Client: The target is a bacterial DUF4160 domain-containing protein, and I have an 83-residue minibinder for it.

Target sequence: MTHPQPGLEEDDLFLMANLSPARTGLPFVVWISPRGNAQHDIRVKVSRGPAAHNFVTVALRPLRVIGGELSAQDLELLRRWVELNWDVLRGYWDGSIQYTEDAIAQLRSIA

Starting design: DDIIIKLSENDETYDLYYIKNAKILIIHDKKLDIIYLWQLPKSFDFSKDKVFIARTKSAGGIPPSPEFRIEVKNGKAKARRIR

Modelled complex:
Amino acid sequence: MTHPQPGLEEDDLFLMANLSPARTGLPFVVWISPRGNAQHDIRVKVSRGPAAHNFVTVALRPLRVIGGELSAQDLELLRRWVELNWDVLRGYWDGSIQYTEDAIAQLRSIA
Amino acid sequence: DDIIIKLSENDETYDLYYIKNAKILIIHDKKLDIIYLWQLPKSFDFSKDKVFIARTKSAGGIPPSPEFRIEVKNGKAKARRIR
């Protein structure tokens, strides 16, 4: 396995922030993260159970489930929310929105 | 299944949890009502007293926020936000 900047140079600390259904209008929890040292493009995670694990991983560009399962209906709801909030989600990922609470304050509900 | 350990005591701002096998630190900011999840290194060990910074390394540009100073003492932990 070959990477230009593999894990030897990473902190191994990875941040995500919880977005409840009340904030998003979605029937599941979304977790957003900044890019940090990630070598992949923007993703979010979806949790469907009571815990902060058992995540469904969704790439946003293009929008697709890459780990776990999400129904077509739920993926369509996520697509609408991502489209509504794309500039904020991209800004948080790429660091132009530096603080998590500032990103959360700008996110709009699809409800 | 995984074991969830509450690390914090008597803190009005932050509840801290550790999900043992997943190596996940949870910081619930109760004043902002935001839950942060930090993936920790596999070698991480809360059994020893230490102070560390929970921060996300940036490959360039502005480092992500928040950052927390975490003090581990006697198997418990406290957090203070730095950024």

What is the site like?

Consultant: It centres on an exposed strand of the target, flanked by loops and helices. The binder's fourth strand pairs with it, with binder I35, L37 and Q39 making backbone hydrogen bonds to target N18, M16 and F14. All structures and outcomes here come from prediction, and real binding may differ.

Client: Taking the starting design as the reference, what do S65N and R81L do?

Consultant: Predicted affinity is much lower, and no reliable pose emerges. In the reference, binder S65 makes backbone hydrogen bonds with target Q98 and T100, while binder R81 forms a salt bridge with target E101. Leucine cannot supply that charge, though either substitution could be responsible.

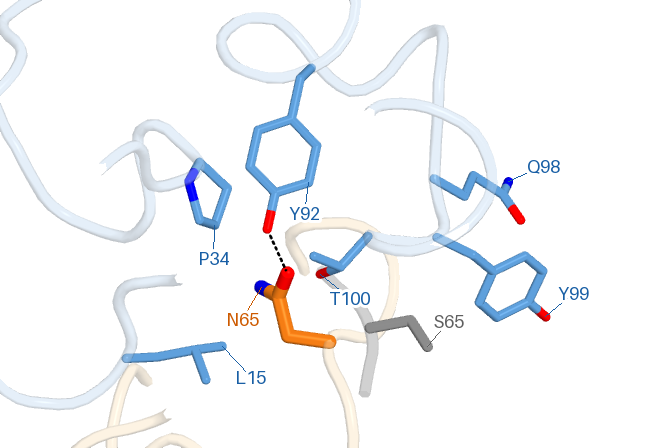
S65N near target Q98, Y99 and T100, with the old side chain gray, the new one orange and target residues blue. Throughout, dashed lines are the polar contacts of just the one model drawn; only those that persist from model to model count as bonds in the text.

Client: What about R55L?

Consultant: Predicted affinity is about the same, so the reference stays. Arginine and leucine both just graze target L13, suggesting that this strand position contributes little at this stage.

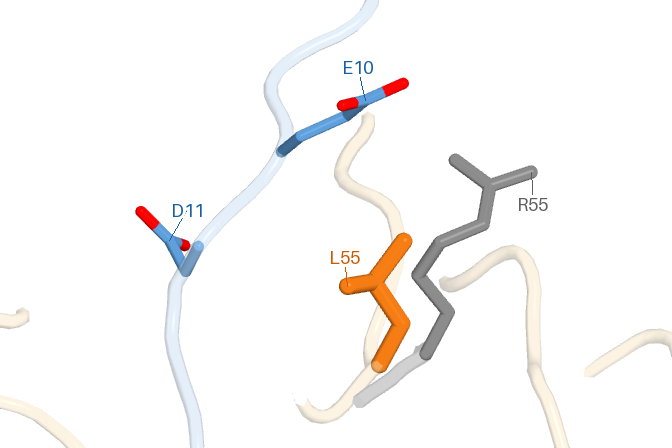
R55L with target E10 and D11.

Client: And Q39N with I62R?

Consultant: Together they are expected to leave affinity essentially unchanged, and neither is kept. Binder N39 loses the backbone pairing and packing with target F14, while binder R62 hydrogen-bonds to target Q98 where isoleucine packs against it. Gains and losses may cancel.

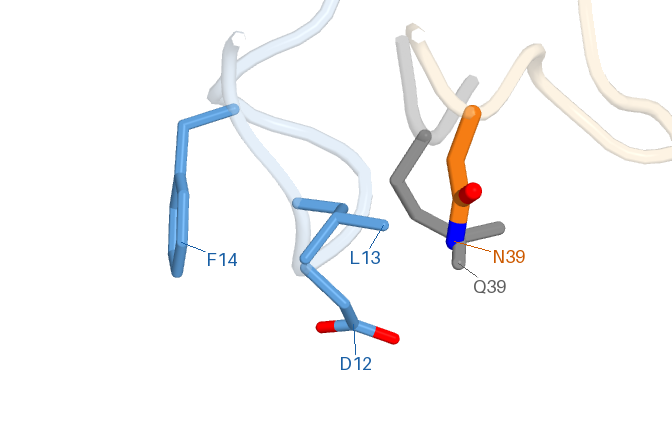
Q39N beside target D12, L13 and F14.

Client: How does E12P fare?

Consultant: It is expected to enhance affinity and joins the reference. Neither residue at this binder loop position touches the target steadily, so contacts offer no explanation. Proline restricts the backbone and might steady the loop.

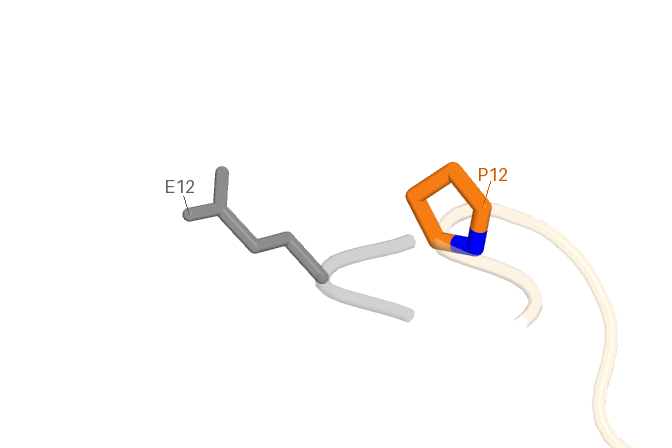
E12P, with no target residue close enough to draw.

Client: What happens with D1Q and F44M?

Consultant: Predicted affinity is higher, and both are carried forward. Neither loop position has a lasting target contact before or after, but binder D2 gains a hydrogen bond to target H53. The benefit may be indirect, and it cannot be assigned to one substitution.

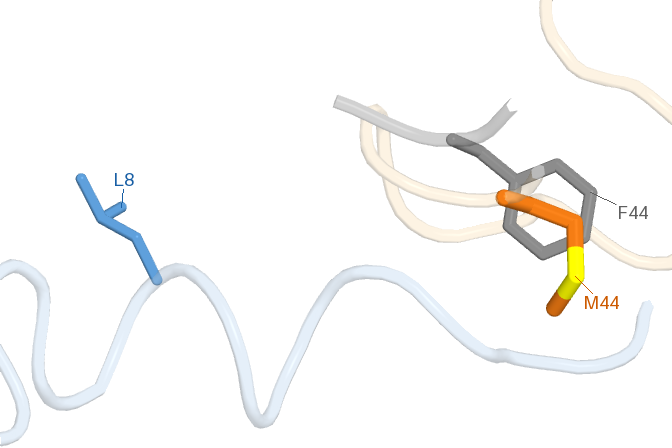
F44M near target L8.

Client: What of W38Y with T56S?

Consultant: The pair is expected to reduce affinity sharply, leaving no trustworthy pose. In the reference, binder W38 on the pairing strand lies against target L13, F14 and L15, whereas binder T56 only brushes the target. Losing the broad indole ring is a plausible cause, but this round cannot separate the two.

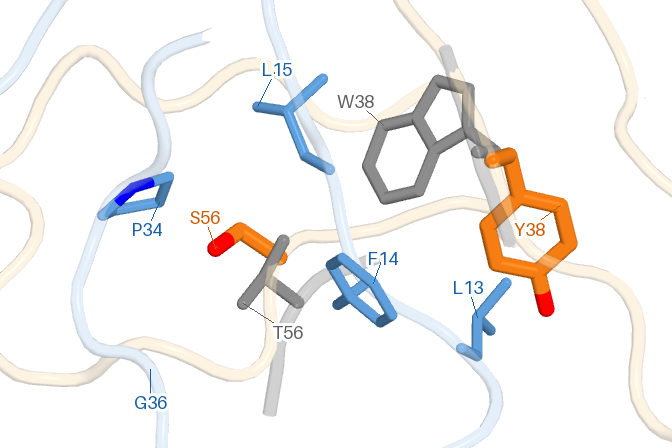
W38Y and T56S laid onto the reference pose, with target L13, F14, L15, P34 and G36.

Client: And W38Y with M44F?

Consultant: Predicted affinity is again far lower. Binder Y38 packs only against target L15, giving up L13 and F14, and binder position 44 still has no steady contact. Tyrosine probably covers this hydrophobic patch too poorly, although undoing F44M may also cost something.

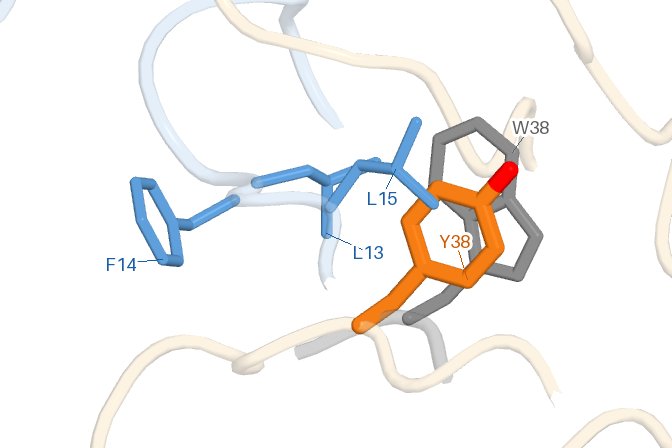
W38Y against target L13, F14 and L15.

Client: What does the round with T56S and P64I show?

Consultant: Predicted affinity is higher, and both enter the reference. Binder S56, on the fifth strand, hydrogen-bonds to the backbone of target L13 and packs against L15. In a loop, binder I64 reaches target Y92 and Q98 as well as P34, the proline's only partner. Binder R55 also gains a salt bridge to target D12 and backbone pairing with L13. The substitutions share the credit, and the result points toward W38Y as the trouble in the earlier pairing with T56S.

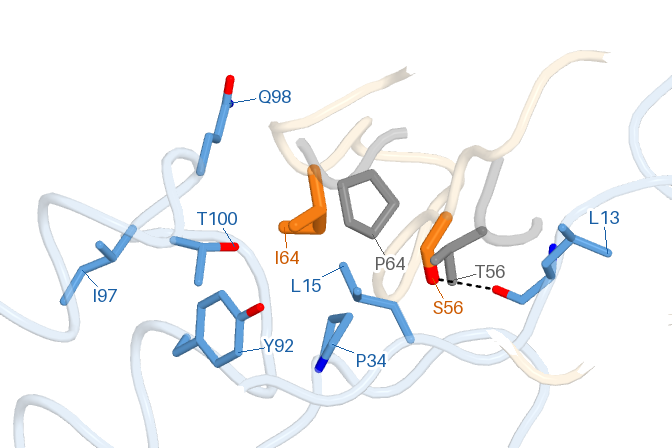
P64I and T56S with target L13, L15, P34, Y92 and Q98.

Client: How about I34K and S56A?

Consultant: They are expected to reduce affinity greatly, and the pose becomes uncertain. Binder I34, on the pairing strand, packs against target E101 and I104 in the reference. Lysine brings a charge to that snug contact, while alanine removes the hydroxyl of binder S56. Either could matter.

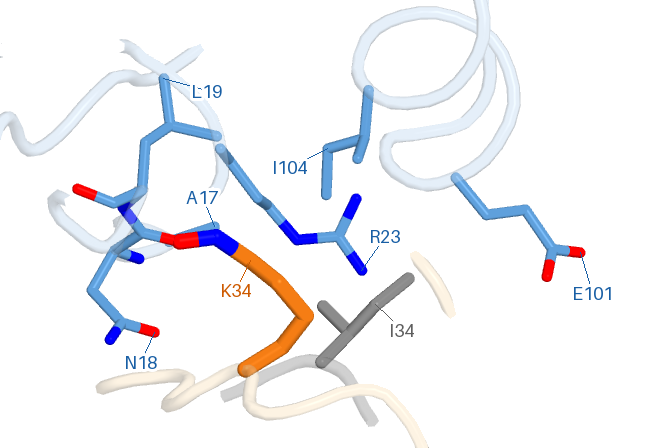
I34K near target R23, E101 and I104.

Client: What do D2V and L40F give?

Consultant: Much lower predicted affinity. Binder V2 loses the hydrogen bond and packing with target H53. Binder F40 packs against target L13, which leucine only skims, but binder R55 loses its bonds to target D12 and L13. The bulkier ring may disturb that edge, though the loss at position 2 could count too.

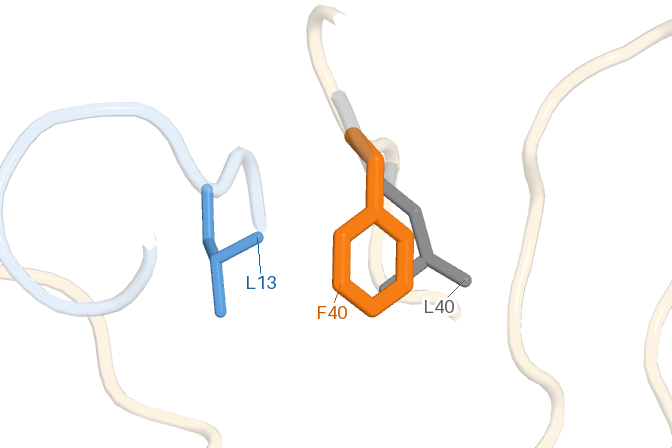
L40F beside target L13.

Client: And I34E together with W38I?

Consultant: Predicted affinity is far lower, with no dependable pose. Glutamate would put a negative charge beside target E101, and isoleucine offers target L13 and L15 less surface than tryptophan. Both look unfavorable, but their effects are entangled.

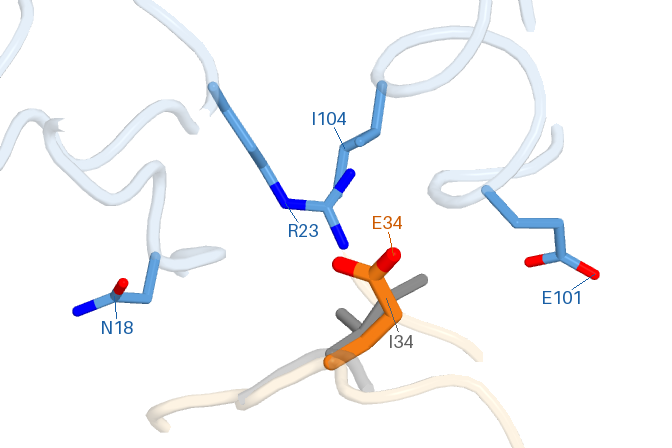
I34E laid onto the reference pose, near target N18, R23, E101 and I104.

Client: What about I24H and I35V?

Consultant: This combination is expected to reduce affinity considerably. Binder H24, on the third strand, gains a hydrogen bond to the backbone of target A52. Binder V35 still pairs with target N18 but no longer reaches W31, and binder L37 loses target F55. The new polar contact apparently does not make up for thinner hydrophobic packing.

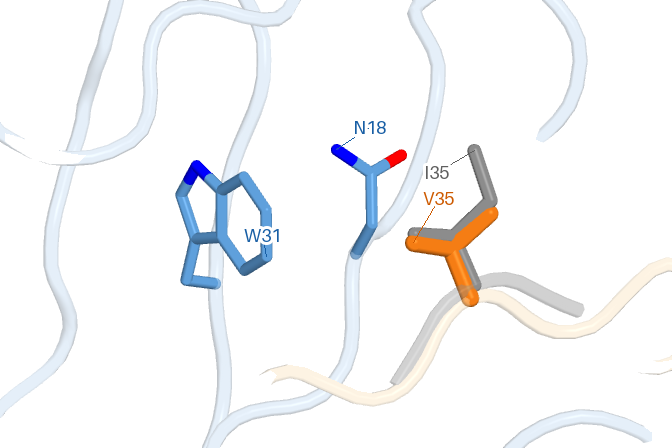
I35V with target N18 and W31.

Client: How do D2E and A59V compare with the reference?

Consultant: Their predicted affinity is much lower. Locally little seems amiss: binder E2 keeps its contacts with target H53, and binder V59 gains backbone pairing with target G36. Elsewhere, binder I35, L37 and R55 lose target W31, F55 and D12, respectively. That suggests a shifted fit, with no clear sign of which substitution causes it.

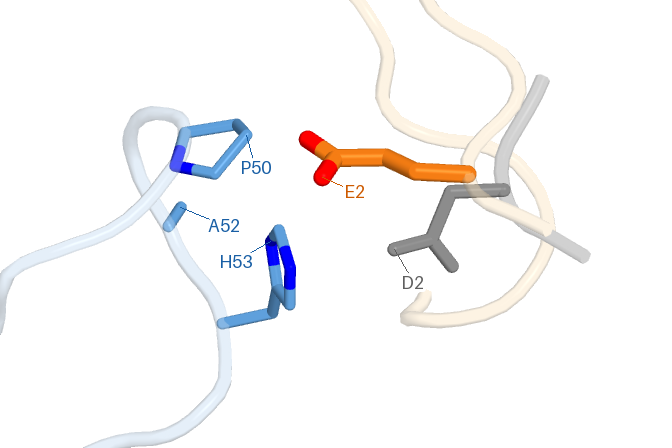
D2E near target P50, A52 and H53.

Client: And A54L alone?

Consultant: It is expected to reduce affinity. Leucine, like alanine, scarcely touches target L13, while neighboring binder R55 loses its bonds to target D12 and L13, and binder I35 loses target W31. The added bulk may nudge the fifth strand without supplying useful packing.

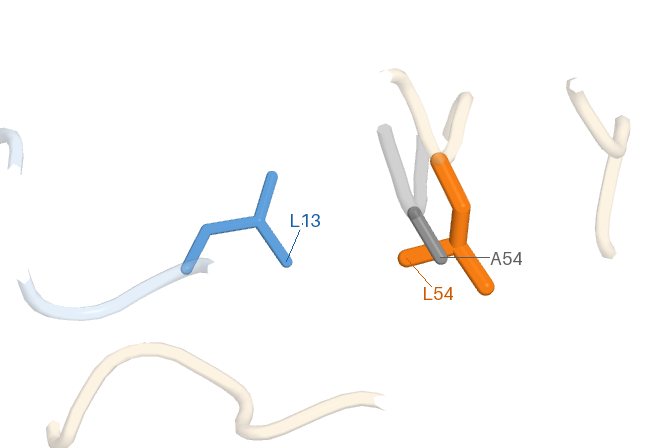
A54L beside target L13.

Client: What does I34L do?

Consultant: Predicted affinity is far lower. Leucine still packs against target E101 and I104, yet binder R55 and S56 lose their bonds to target D12 and L13. Hydrophobicity alone seems insufficient here. Isoleucine branches next to the backbone, which suits a strand and may hold the binder at a better angle.

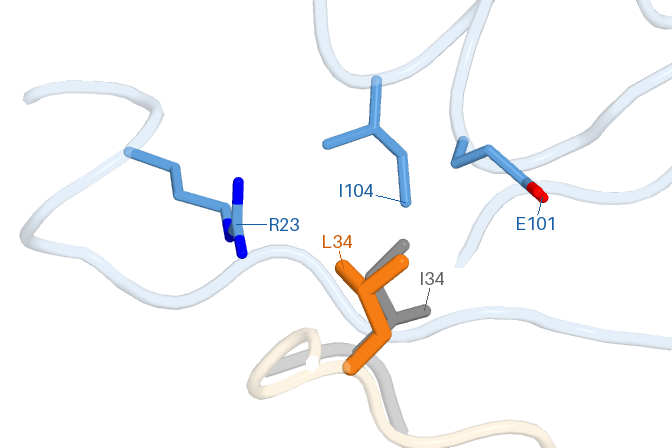
I34L with target R23, E101 and I104.

Client: What is the result for A59Y?

Consultant: Predicted affinity hardly changes, and the reference stands. Binder Y59 packs against target R35, which alanine only brushes, while binder I35 loses target W31. There seems to be room for a ring here, with no net benefit.

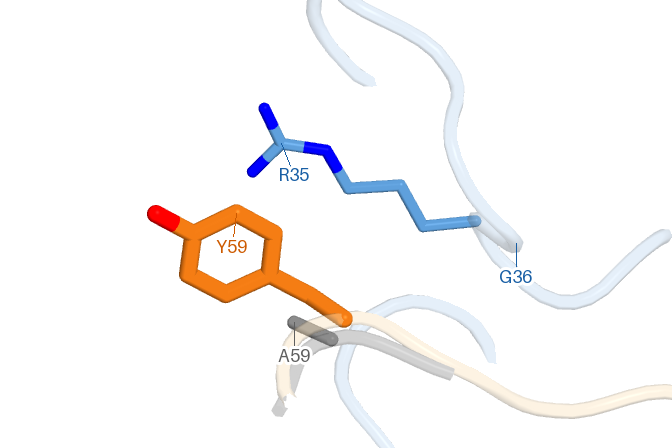
A59Y near target R35 and G36.

Client: And R81A?

Consultant: It is expected to reduce affinity drastically, and no reliable pose remains. Alanine removes the salt bridge from the binder's eighth strand to target E101. As the only substitution, it shows that the prediction depends on this arginine, probably for its charge and reach.

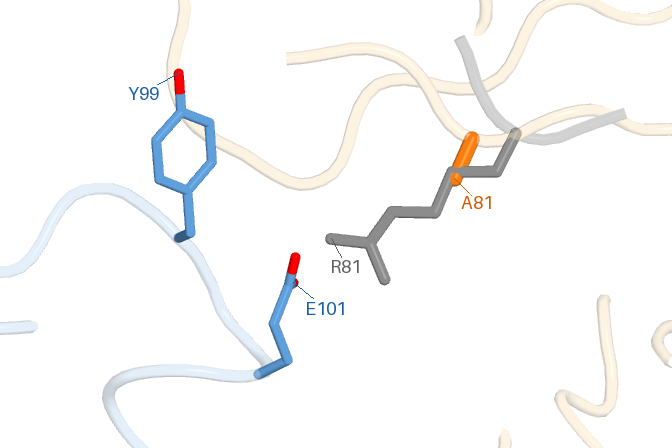
R81A with target Y99 and E101.

Client: What about I62E with R81I?

Consultant: Predicted affinity is much lower, and the binder cannot be placed with confidence. In the reference, binder I62 packs against target G95 and Q98, and glutamate there would sit near acidic target D94. However, isoleucine at binder position 81 cannot form the salt bridge to target E101, which may be enough to explain the result.

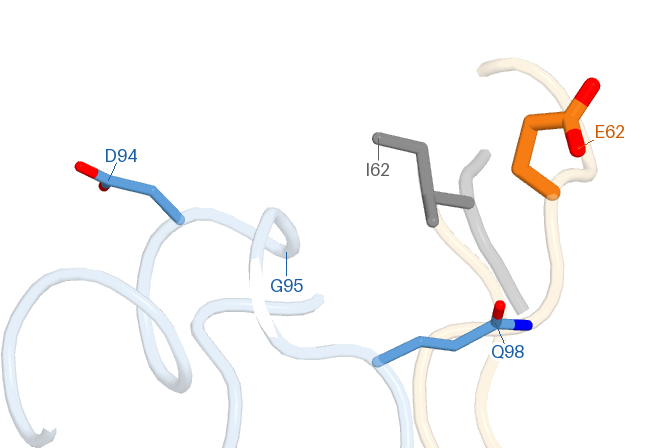
I62E near target D94, G95 and Q98.

Client: How does I64V fare?

Consultant: Its predicted affinity is lower. Valine keeps target P34 but falls short of Y92 and Q98, much as proline does, and binder S58 loses its hydrogen bonds to the backbone of target W93 and D94. Isoleucine's extra carbon appears to help fill this recess.

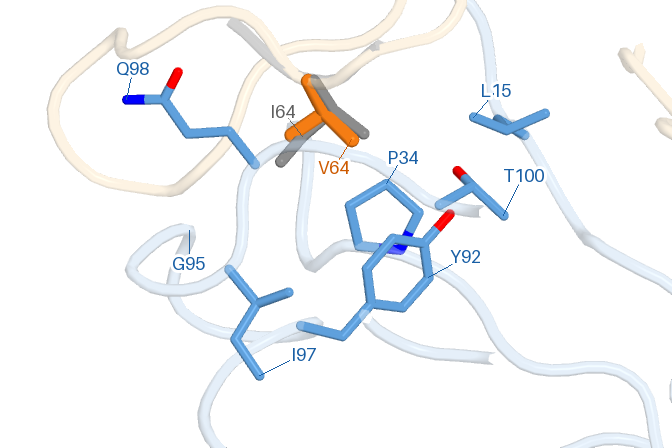
I64V with target P34, Y92 and Q98.

Client: Which design comes out best overall?

Consultant: The one carrying D1Q, E12P, F44M, T56S and P64I. Its predicted affinity is much higher than the starting design's, and its interface is modelled with confidence.

Final design: QDIIIKLSENDPTYDLYYIKNAKILIIHDKKLDIIYLWQLPKSMDFSKDKVFIARSKSAGGIPISPEFRIEVKNGKAKARRIR

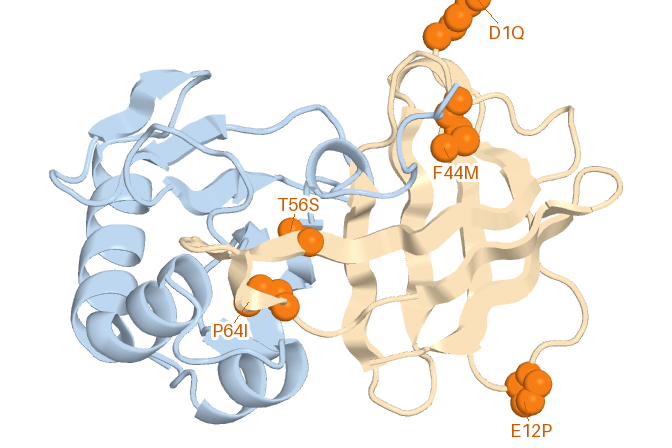
The final complex, with the target pale blue, the binder pale orange and side chains that differ from the start as orange spheres.

Client: So what does this target want from a binder?

Consultant: The predictions favor a strand paired with target F14, M16 and N18 and lined with well-fitting hydrophobic side chains. On the binder, that means isoleucine at 34 against target E101 and I104, isoleucine at 35 and leucine at 37 over target W31, and tryptophan at 38 on target L13 and L15. Around that core, they favor binder R81 for the salt bridge to target E101 and binder I64 to span target P34, Y92 and Q98. The best design also has serine at 56 bonding to target L13, arginine at 55 by target D12 and aspartate at 2 by target H53, though their individual worth is less certain.

The predictions argue against removing the charge at binder position 81, shortening 64, adding bulk at 54 or replacing I34, even with leucine. Smaller side chains at 35 and 38 also look risky, though they appear only in paired substitutions. A new contact is not expected to enhance affinity if it comes at the cost of the existing fit.